The target is an HTH domain protein from Halomonas.

Target sequence: MSTASHTCDTDPSDPPPRRCPDLDVRDLEQRTRLMRIITRLIAISDLGSRDIARRAGLPMQKISDLLAGRLEQLTLDELRTLRRTIDPEFTAS

Starting binder sequence: SSEFDRIEKEIYKDAIKYKNAKSSRERRKAFFAIYSKLRKLRDLIEKELGGENGEKEWAKYYSKIYRYFKENGVEDADFFFEIVAELYQ

Computed backbone of the complex, before any changes:
């Protein structure tokens, strides 16, 4: 989990933001894109939520959060794990 | 290369199956066949050419395949390329 805020050049009295506006926009876009892809692949696949949670090593609550669109409840690493879990190319080899 | 063209032609066959699928099982099967072959094509182009030449060659096949999907009414054309693009960000 990466949460450290480091900066563009800012005034020392400002909080030291890791997130320049452009970087924050790309991160949000990546997380939103992954959630959309994962949700749609789950809808296409024949895997149930219990199977997905088991294969991903994640609690069922995380699958519920994903399906509800609660993006703030999943980390980027968790989304990447789900992306690999539901992708037959990662499991079909 | 002729292998790239061969995979392209297989993608078109699967696209017709996807468009004409009569059950969710047939449609799911065709969807993942297209996805698998798009990945295979992208991987082979990178393996054989790499770098700027690989990027140019992928753009050539991407444009042809995307246009084929749009012209032939293949639903989800944007999504097929979105999921492939996500893998190679």
């Amino acid at each position: 989990m990466s949460t450290a805020s480091h900066t563009c050049d800012t005034d020392p009295s400002d909080p030291p933001p890791r997130r320049c506006p452009d970087l924050d926009v790309r991160d949000l876009e990546q997380r939103t894109r992954l959630m959309r892809i994962i949700t749609r692949l789950i809808a296409i696949s024949d895997l149930g939520s219990r199977d997905i949670a088991r294969r991903a090593g994640l609690p069922m609550q995380k699958i519920s959060d994903l399906l509800a669109g609660r993006l703030e409840q999943l980390t980027l690493d968790e989304l990447r794990t789900l992306r690999r879990t539901i992708d037959p190319e990662f499991t079909a080899s | 290369s002729s292998e790239f063209d061969r995979i392209e032609k297989e993608i078109y066959k699967d696209a017709i199956k996807y468009k004409n699928a009569k059950s969710s099982r047939e449609r799911r099967k065709a969807f993942f066949a297209i996805y698998s072959k798009l990945r295979k094509l992208r991987d082979l182009i990178e393996k054989e050419l790499g770098g700027e030449n690989g990027e140019k060659e992928w753009a050539k096949y991407y444009s042809k395949i995307y246009r084929y999907f749009k012209e032939n009414g293949v639903e989800d054309a944007d999504f097929f390329f979105e999921i492939v693009a996500e893998l190679y960000q």

All structures and binding changes described here were predicted by computation, and none was observed in an experiment.

The first mutant, R39Y, replaced a binder arginine on helix 2 that formed a salt bridge with target D87 and lay against target E89. The swap was computed to be strongly unfavorable. No reliable binding arrangement emerged, perhaps because a rigid, neutral ring suited this acidic loop less well than a flexible, positive side chain.

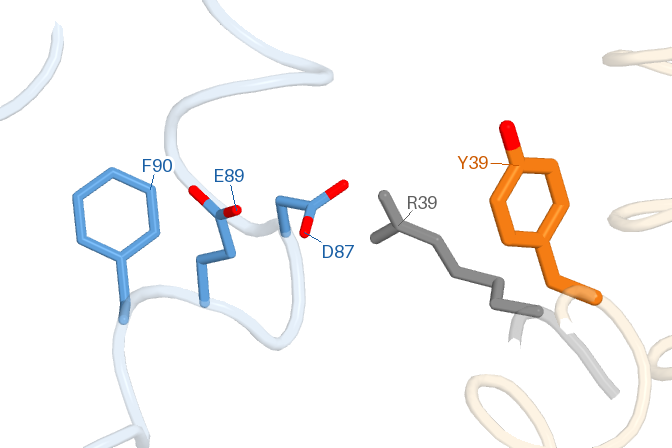
R39Y near target D87, E89 and F90, with the old side chain in gray, the new one in orange and target residues in blue. Dashes in these pictures mark polar contacts in a single prediction; only those that persist from model to model count as bonds in the text.

Y35L/S36E changed two neighbors on helix 2: Y35 hydrogen-bonded to target R83 and D87, and S36 to target E89. The predicted effect was strongly negative, and the binder's placement became uncertain. Leucine lacks a hydroxyl, and glutamate could repel E89, but the two effects could not be separated.

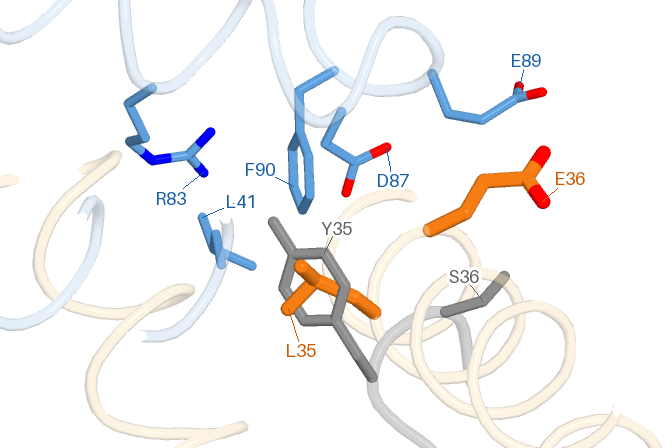
Y35L/S36E with target R83, D87 and E89.

R28Y altered the helix 2 arginine resting against target I44, S45 and D46. It was computed to be highly unfavorable, with no dependable model of the complex. A long, positive side chain may have fitted beside the acidic D46 better than a ring could.

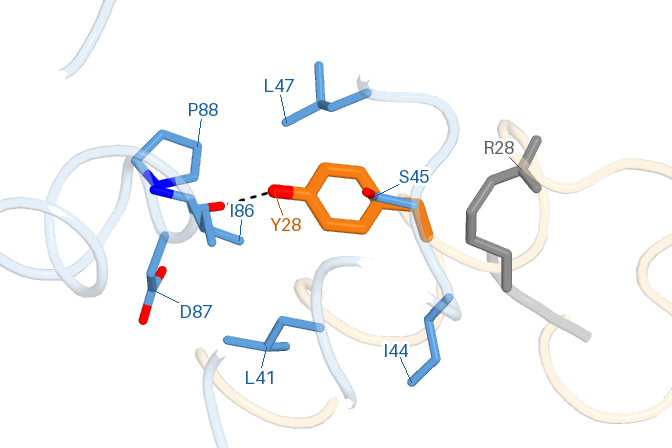
R28Y with target I44, S45 and L47.

On binder helix 4, I83W enlarged a residue that touched target I37. The predicted effect was negative by a wide margin. The binder found no clear position, suggesting too little room for tryptophan.

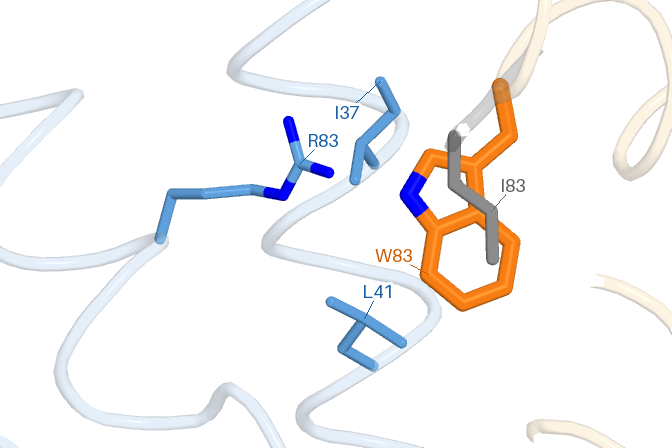
I83W with target I37, L41 and R83.

E82D/A85Q also lay on helix 4, where E82 formed a salt bridge with target R36 and touched I37, while A85 only grazed target R33. Together the swaps were computed to be very unfavorable and left the binding geometry unresolved. Aspartate's shorter reach or glutamine's added bulk could have been responsible.

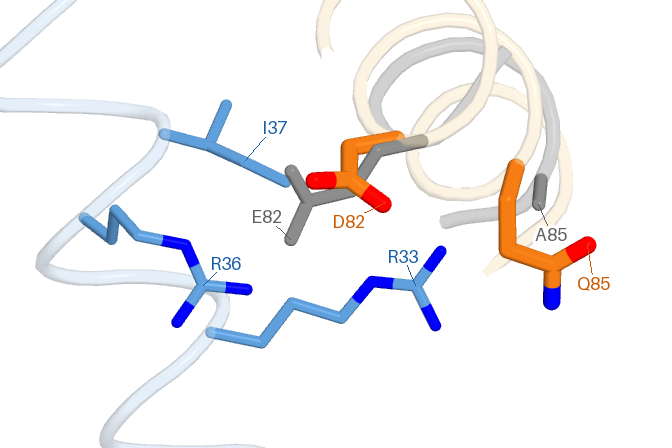
E82D/A85Q laid onto the earlier design's pose, with target R33, R36 and I37.

F31M exchanged a helix 2 ring that sat against target L41 and I44. Its predicted effect was sharply negative, and the complex could not be modelled with confidence. Methionine is also hydrophobic, so the flat, rigid shape of phenylalanine probably mattered.

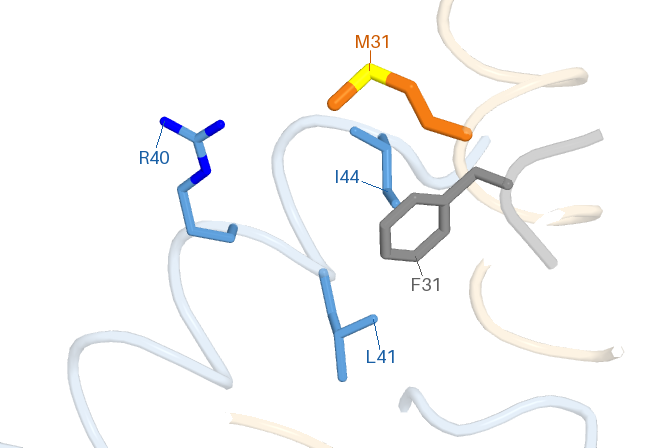
F31M with target R40, L41 and I44.

F79R replaced the helix 4 phenylalanine that covered target I37, R40 and L41. This mutant was computed to be strongly unfavorable. No trustworthy arrangement remained, plausibly because a charge had displaced a ring from a largely nonpolar patch, right beside the positive R40.

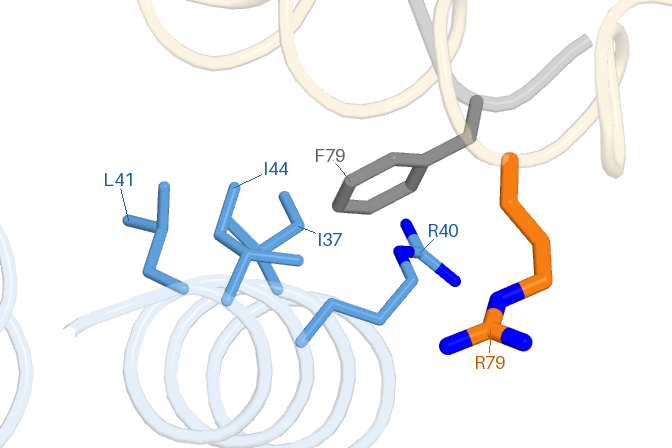
F79R with target I37, R40 and L41.

E86R reversed the charge of a helix 4 residue that touched target L34 and I37 and formed a salt bridge with target R83. The predicted effect was negative, though less so than for the preceding mutants. Placement was again uncertain, and a long, positive side chain was probably a poor match for target R33 and R83.

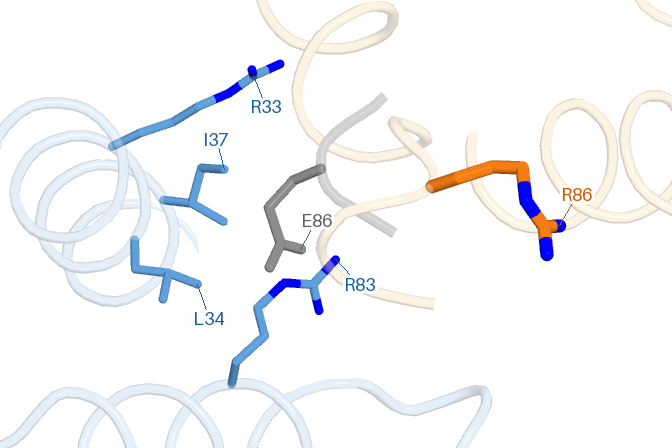
E86R laid onto the earlier design's pose, with target R33, L34, I37 and R83.

E86I/L87F changed that same glutamate along with L87, which leaned on target R83 and F90. The pair was computed to be highly unfavorable and gave no reliable complex. Losing a polar partner for R83 or crowding position 87 might explain it, but neither swap was tested alone.

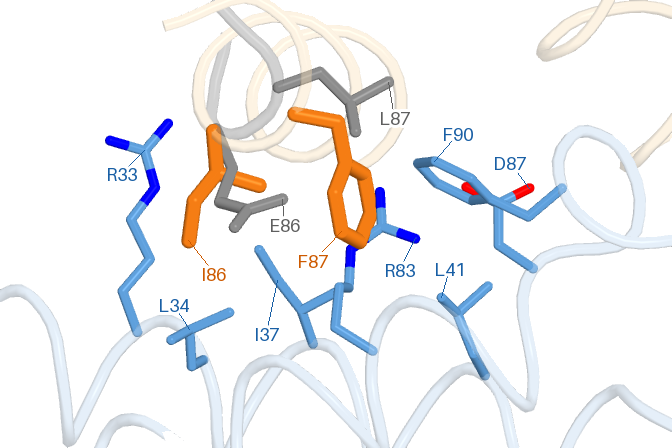
E86I/L87F laid onto the earlier design's pose, with target I37, R83 and F90.

F32W enlarged the helix 2 ring in contact with target L41, I44 and P88. The predicted effect was positive, and this mutant replaced the starting sequence as the best design so far. Tryptophan touched the same residues, so its broader face may simply have covered them more fully.

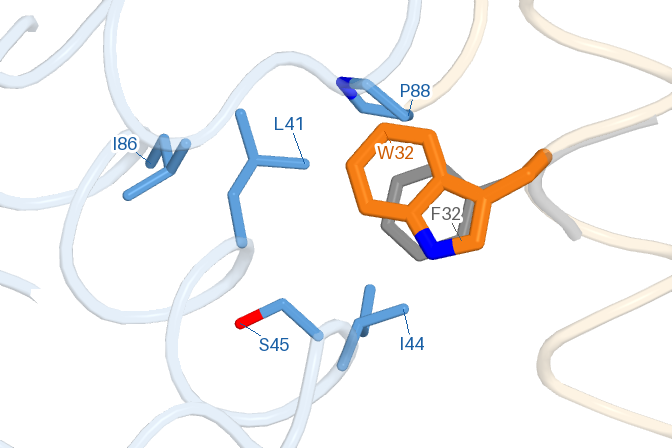
F32W with target L41, I44 and P88.

With W32 in place, S36N/E82W replaced the serine bonded to target E89 and the glutamate paired with target R36. The combination was computed to be very unfavorable, and the binder could not be placed reliably. Tryptophan cannot form a salt bridge, although the larger residue at 36 may also have contributed.

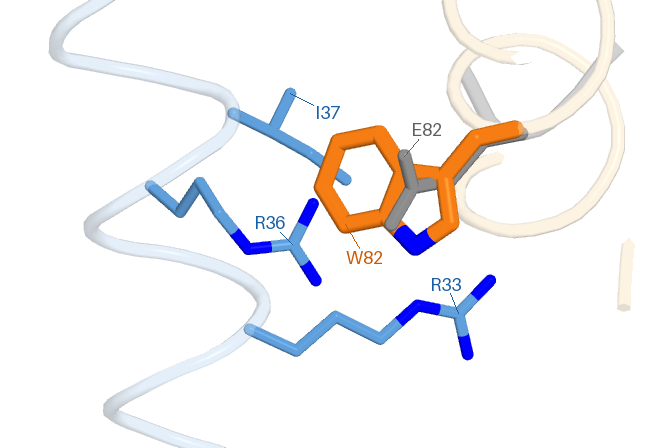
The E82W swap laid onto the earlier design's pose, with target R33, R36 and I37.

F79V shrank the side chain spanning target I37, R40 and L41. Compared with the best design so far, the predicted effect was strongly negative. No convincing arrangement emerged. Since both valine and arginine fared poorly here, the site appeared to need a side chain both large and nonpolar.

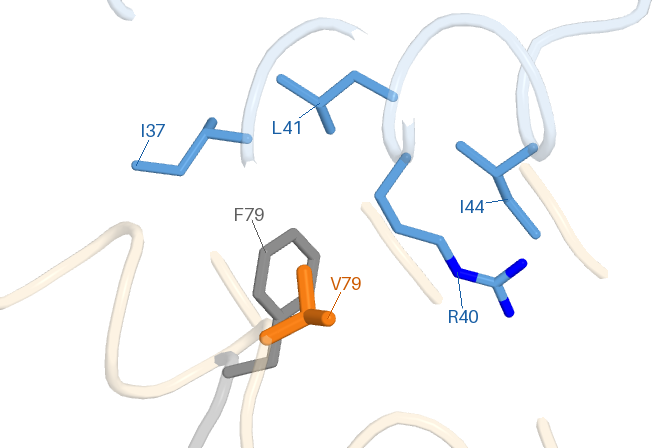
F79V with target I37, R40 and L41.

R39K/Y68F changed the arginine beside target D87 and E89, together with a helix 3 tyrosine that made no lasting target contact. The pair was computed to be favorable, and both swaps joined W32 in the best design so far. K39 kept the contact with E89 but not the salt bridge to D87, and F68 stayed clear of the target. Binder W32 gained contact with D87, while binder R28 lost touch with target D46. Lysine preserved a positive charge near the acidic loop, but these contacts did not explain the gain, and neither swap could be credited alone.

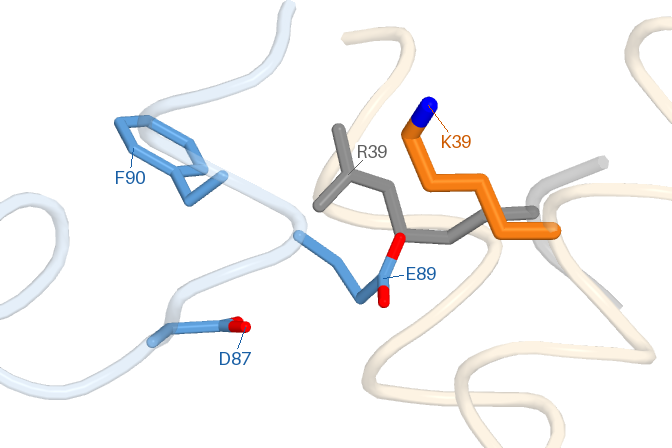
The R39K swap with target D87, E89 and F90.

F31Y added a hydroxyl to the ring lying on target L41 and I44. The predicted effect was heavily negative, with no well-defined complex. Taken with F31M, this suggested a snug site that preferred a plain aromatic ring.

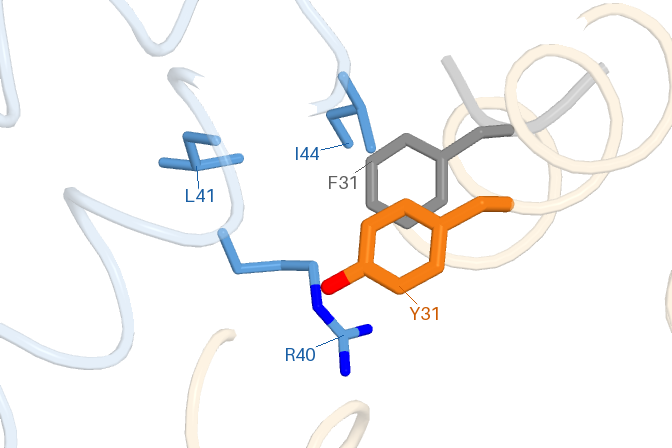
F31Y with target R40, L41 and I44.

E86T shortened a glutamate that, in the best design so far, formed a salt bridge with target R33 and touched I37. The swap was computed to be strongly favorable and was carried forward with W32, K39 and F68. T86 rested against R33 and hydrogen-bonded to target R83. A compact polar residue apparently fitted between these arginines well enough to outweigh the lost salt bridge.

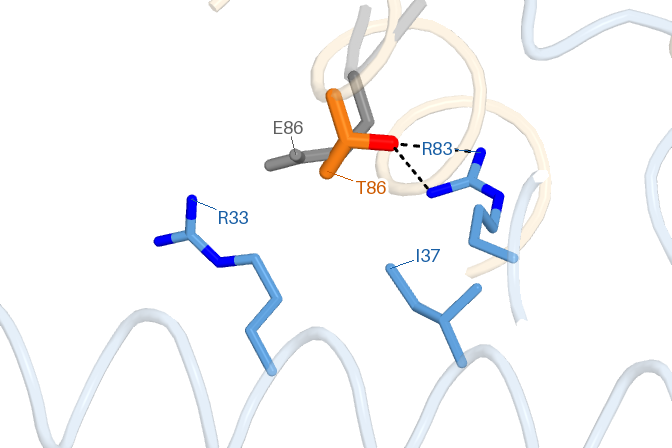
E86T with target R33, I37 and R83.

E82D, now on its own, shortened the side chain that reached target R36 and I37. Its predicted effect was strongly negative. D82 paired with target R33 instead, while binder I83 gained contact with target L41 and binder T86 with target I37. These additions did not compensate, which suggested that the reach to R36 mattered as well as the charge.

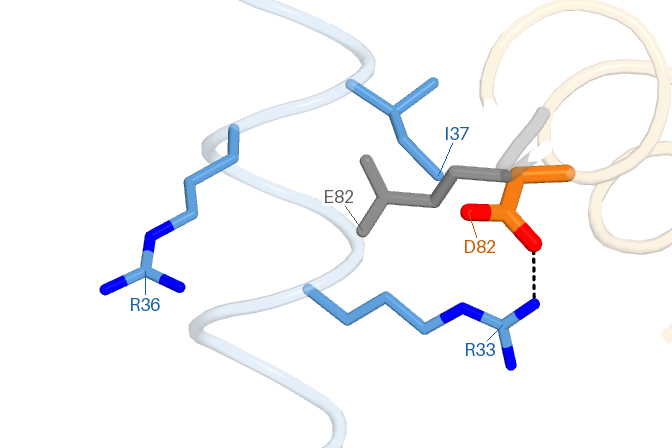
E82D with target R33, R36 and I37.

E82R reversed the charge of the same glutamate, the partner of target R36. It was computed to be highly unfavorable and yielded no dependable arrangement. Repulsion from target R33 and R36 was a likely cause.

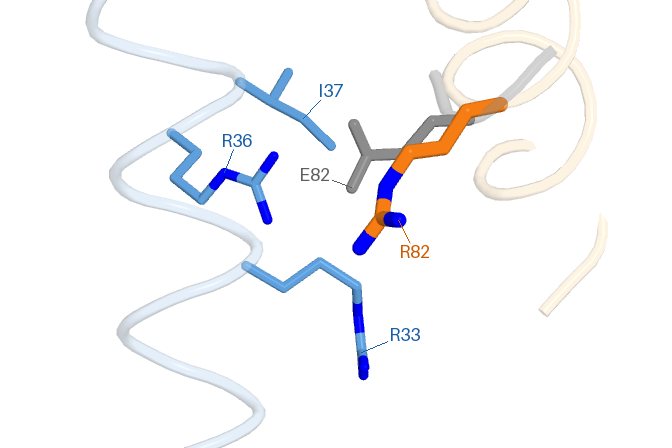
E82R with target R33, R36 and I37.

W32R replaced the tryptophan that by then lay against target L41, D87 and P88. The predicted effect was negative, and large. R32 kept P88 and reached target A92 but left L41 and D87. Among other shifts, binder K39 formed a salt bridge with target E89, while binder R28 lost target S45 and binder L87 lost E89. The new salt bridge apparently could not make up for removing the aromatic cover over L41.

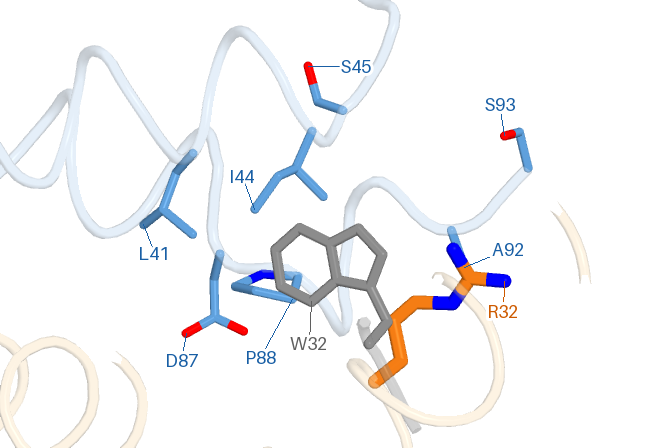
W32R with target L41, D87, P88 and A92.

T86Y put a ring in place of the threonine that touched target R33 and bonded to target R83. The swap was computed to be very unfavorable. Y86 contacted target R33, L34, I37 and F90, but the hydrogen bond to R83 disappeared, as did binder L87's contact with target E89. Broader contact seemed to count for less than a compact, polar fit.

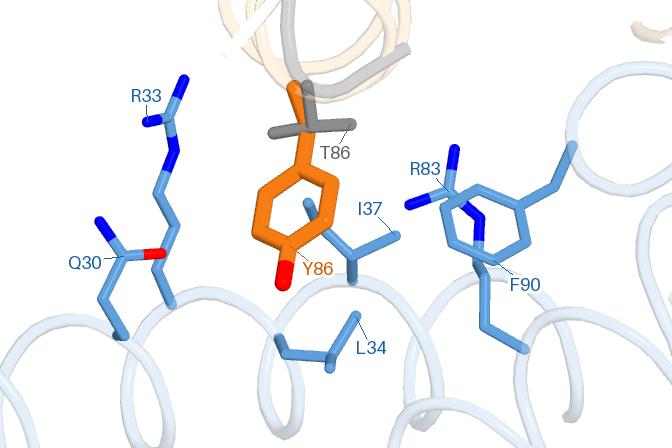
T86Y with target R33, L34, I37, R83 and F90.

The best design overall was F32W/R39K/Y68F/E86T. Its predicted binding was far more favorable than that of the starting design, and its interface was modelled with confidence.

Final binder sequence: SSEFDRIEKEIYKDAIKYKNAKSSRERRKAFWAIYSKLKKLRDLIEKELGGENGEKEWAKYYSKIYRFFKENGVEDADFFFEIVATLYQ

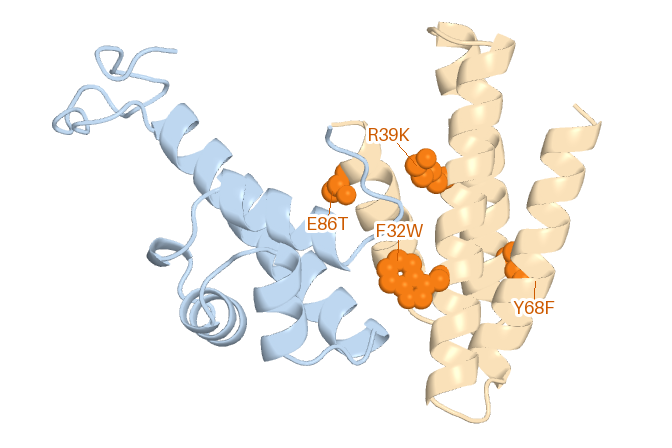
The whole final complex, with the target in pale blue, the binder in pale orange and the side chains that differ from the start as orange spheres.

For this target, the predictions favored a hydrophobic center bordered by well-matched polar residues, mostly on binder helices 2 and 4. Over target I37, L41 and I44, they favored phenylalanine at binder positions 31 and 79 and isoleucine at 83, with tryptophan at 32 bridging target L41 and P88. Charge at 32 or 79, a small residue at 79, methionine or tyrosine at 31 and extra bulk at 83 were all disfavored.

Facing the target's arginines, they favored a full-length glutamate at 82 for R36 and a small, polar threonine at 86 for R33 and R83, and disfavored positive or bulky residues at either position. Binder D76 also paired with target R40 but was never varied.

Near the target's acidic residues, the predictions favored flexible, positive side chains over tyrosine: arginine at 28, and lysine or arginine at 39. Binder Y35 and S36 supplied hydrogen bonds to target R83, D87 and E89, and binder L87 rested on target F90, although these positions were changed only in pairs, so their individual preferences remained uncertain.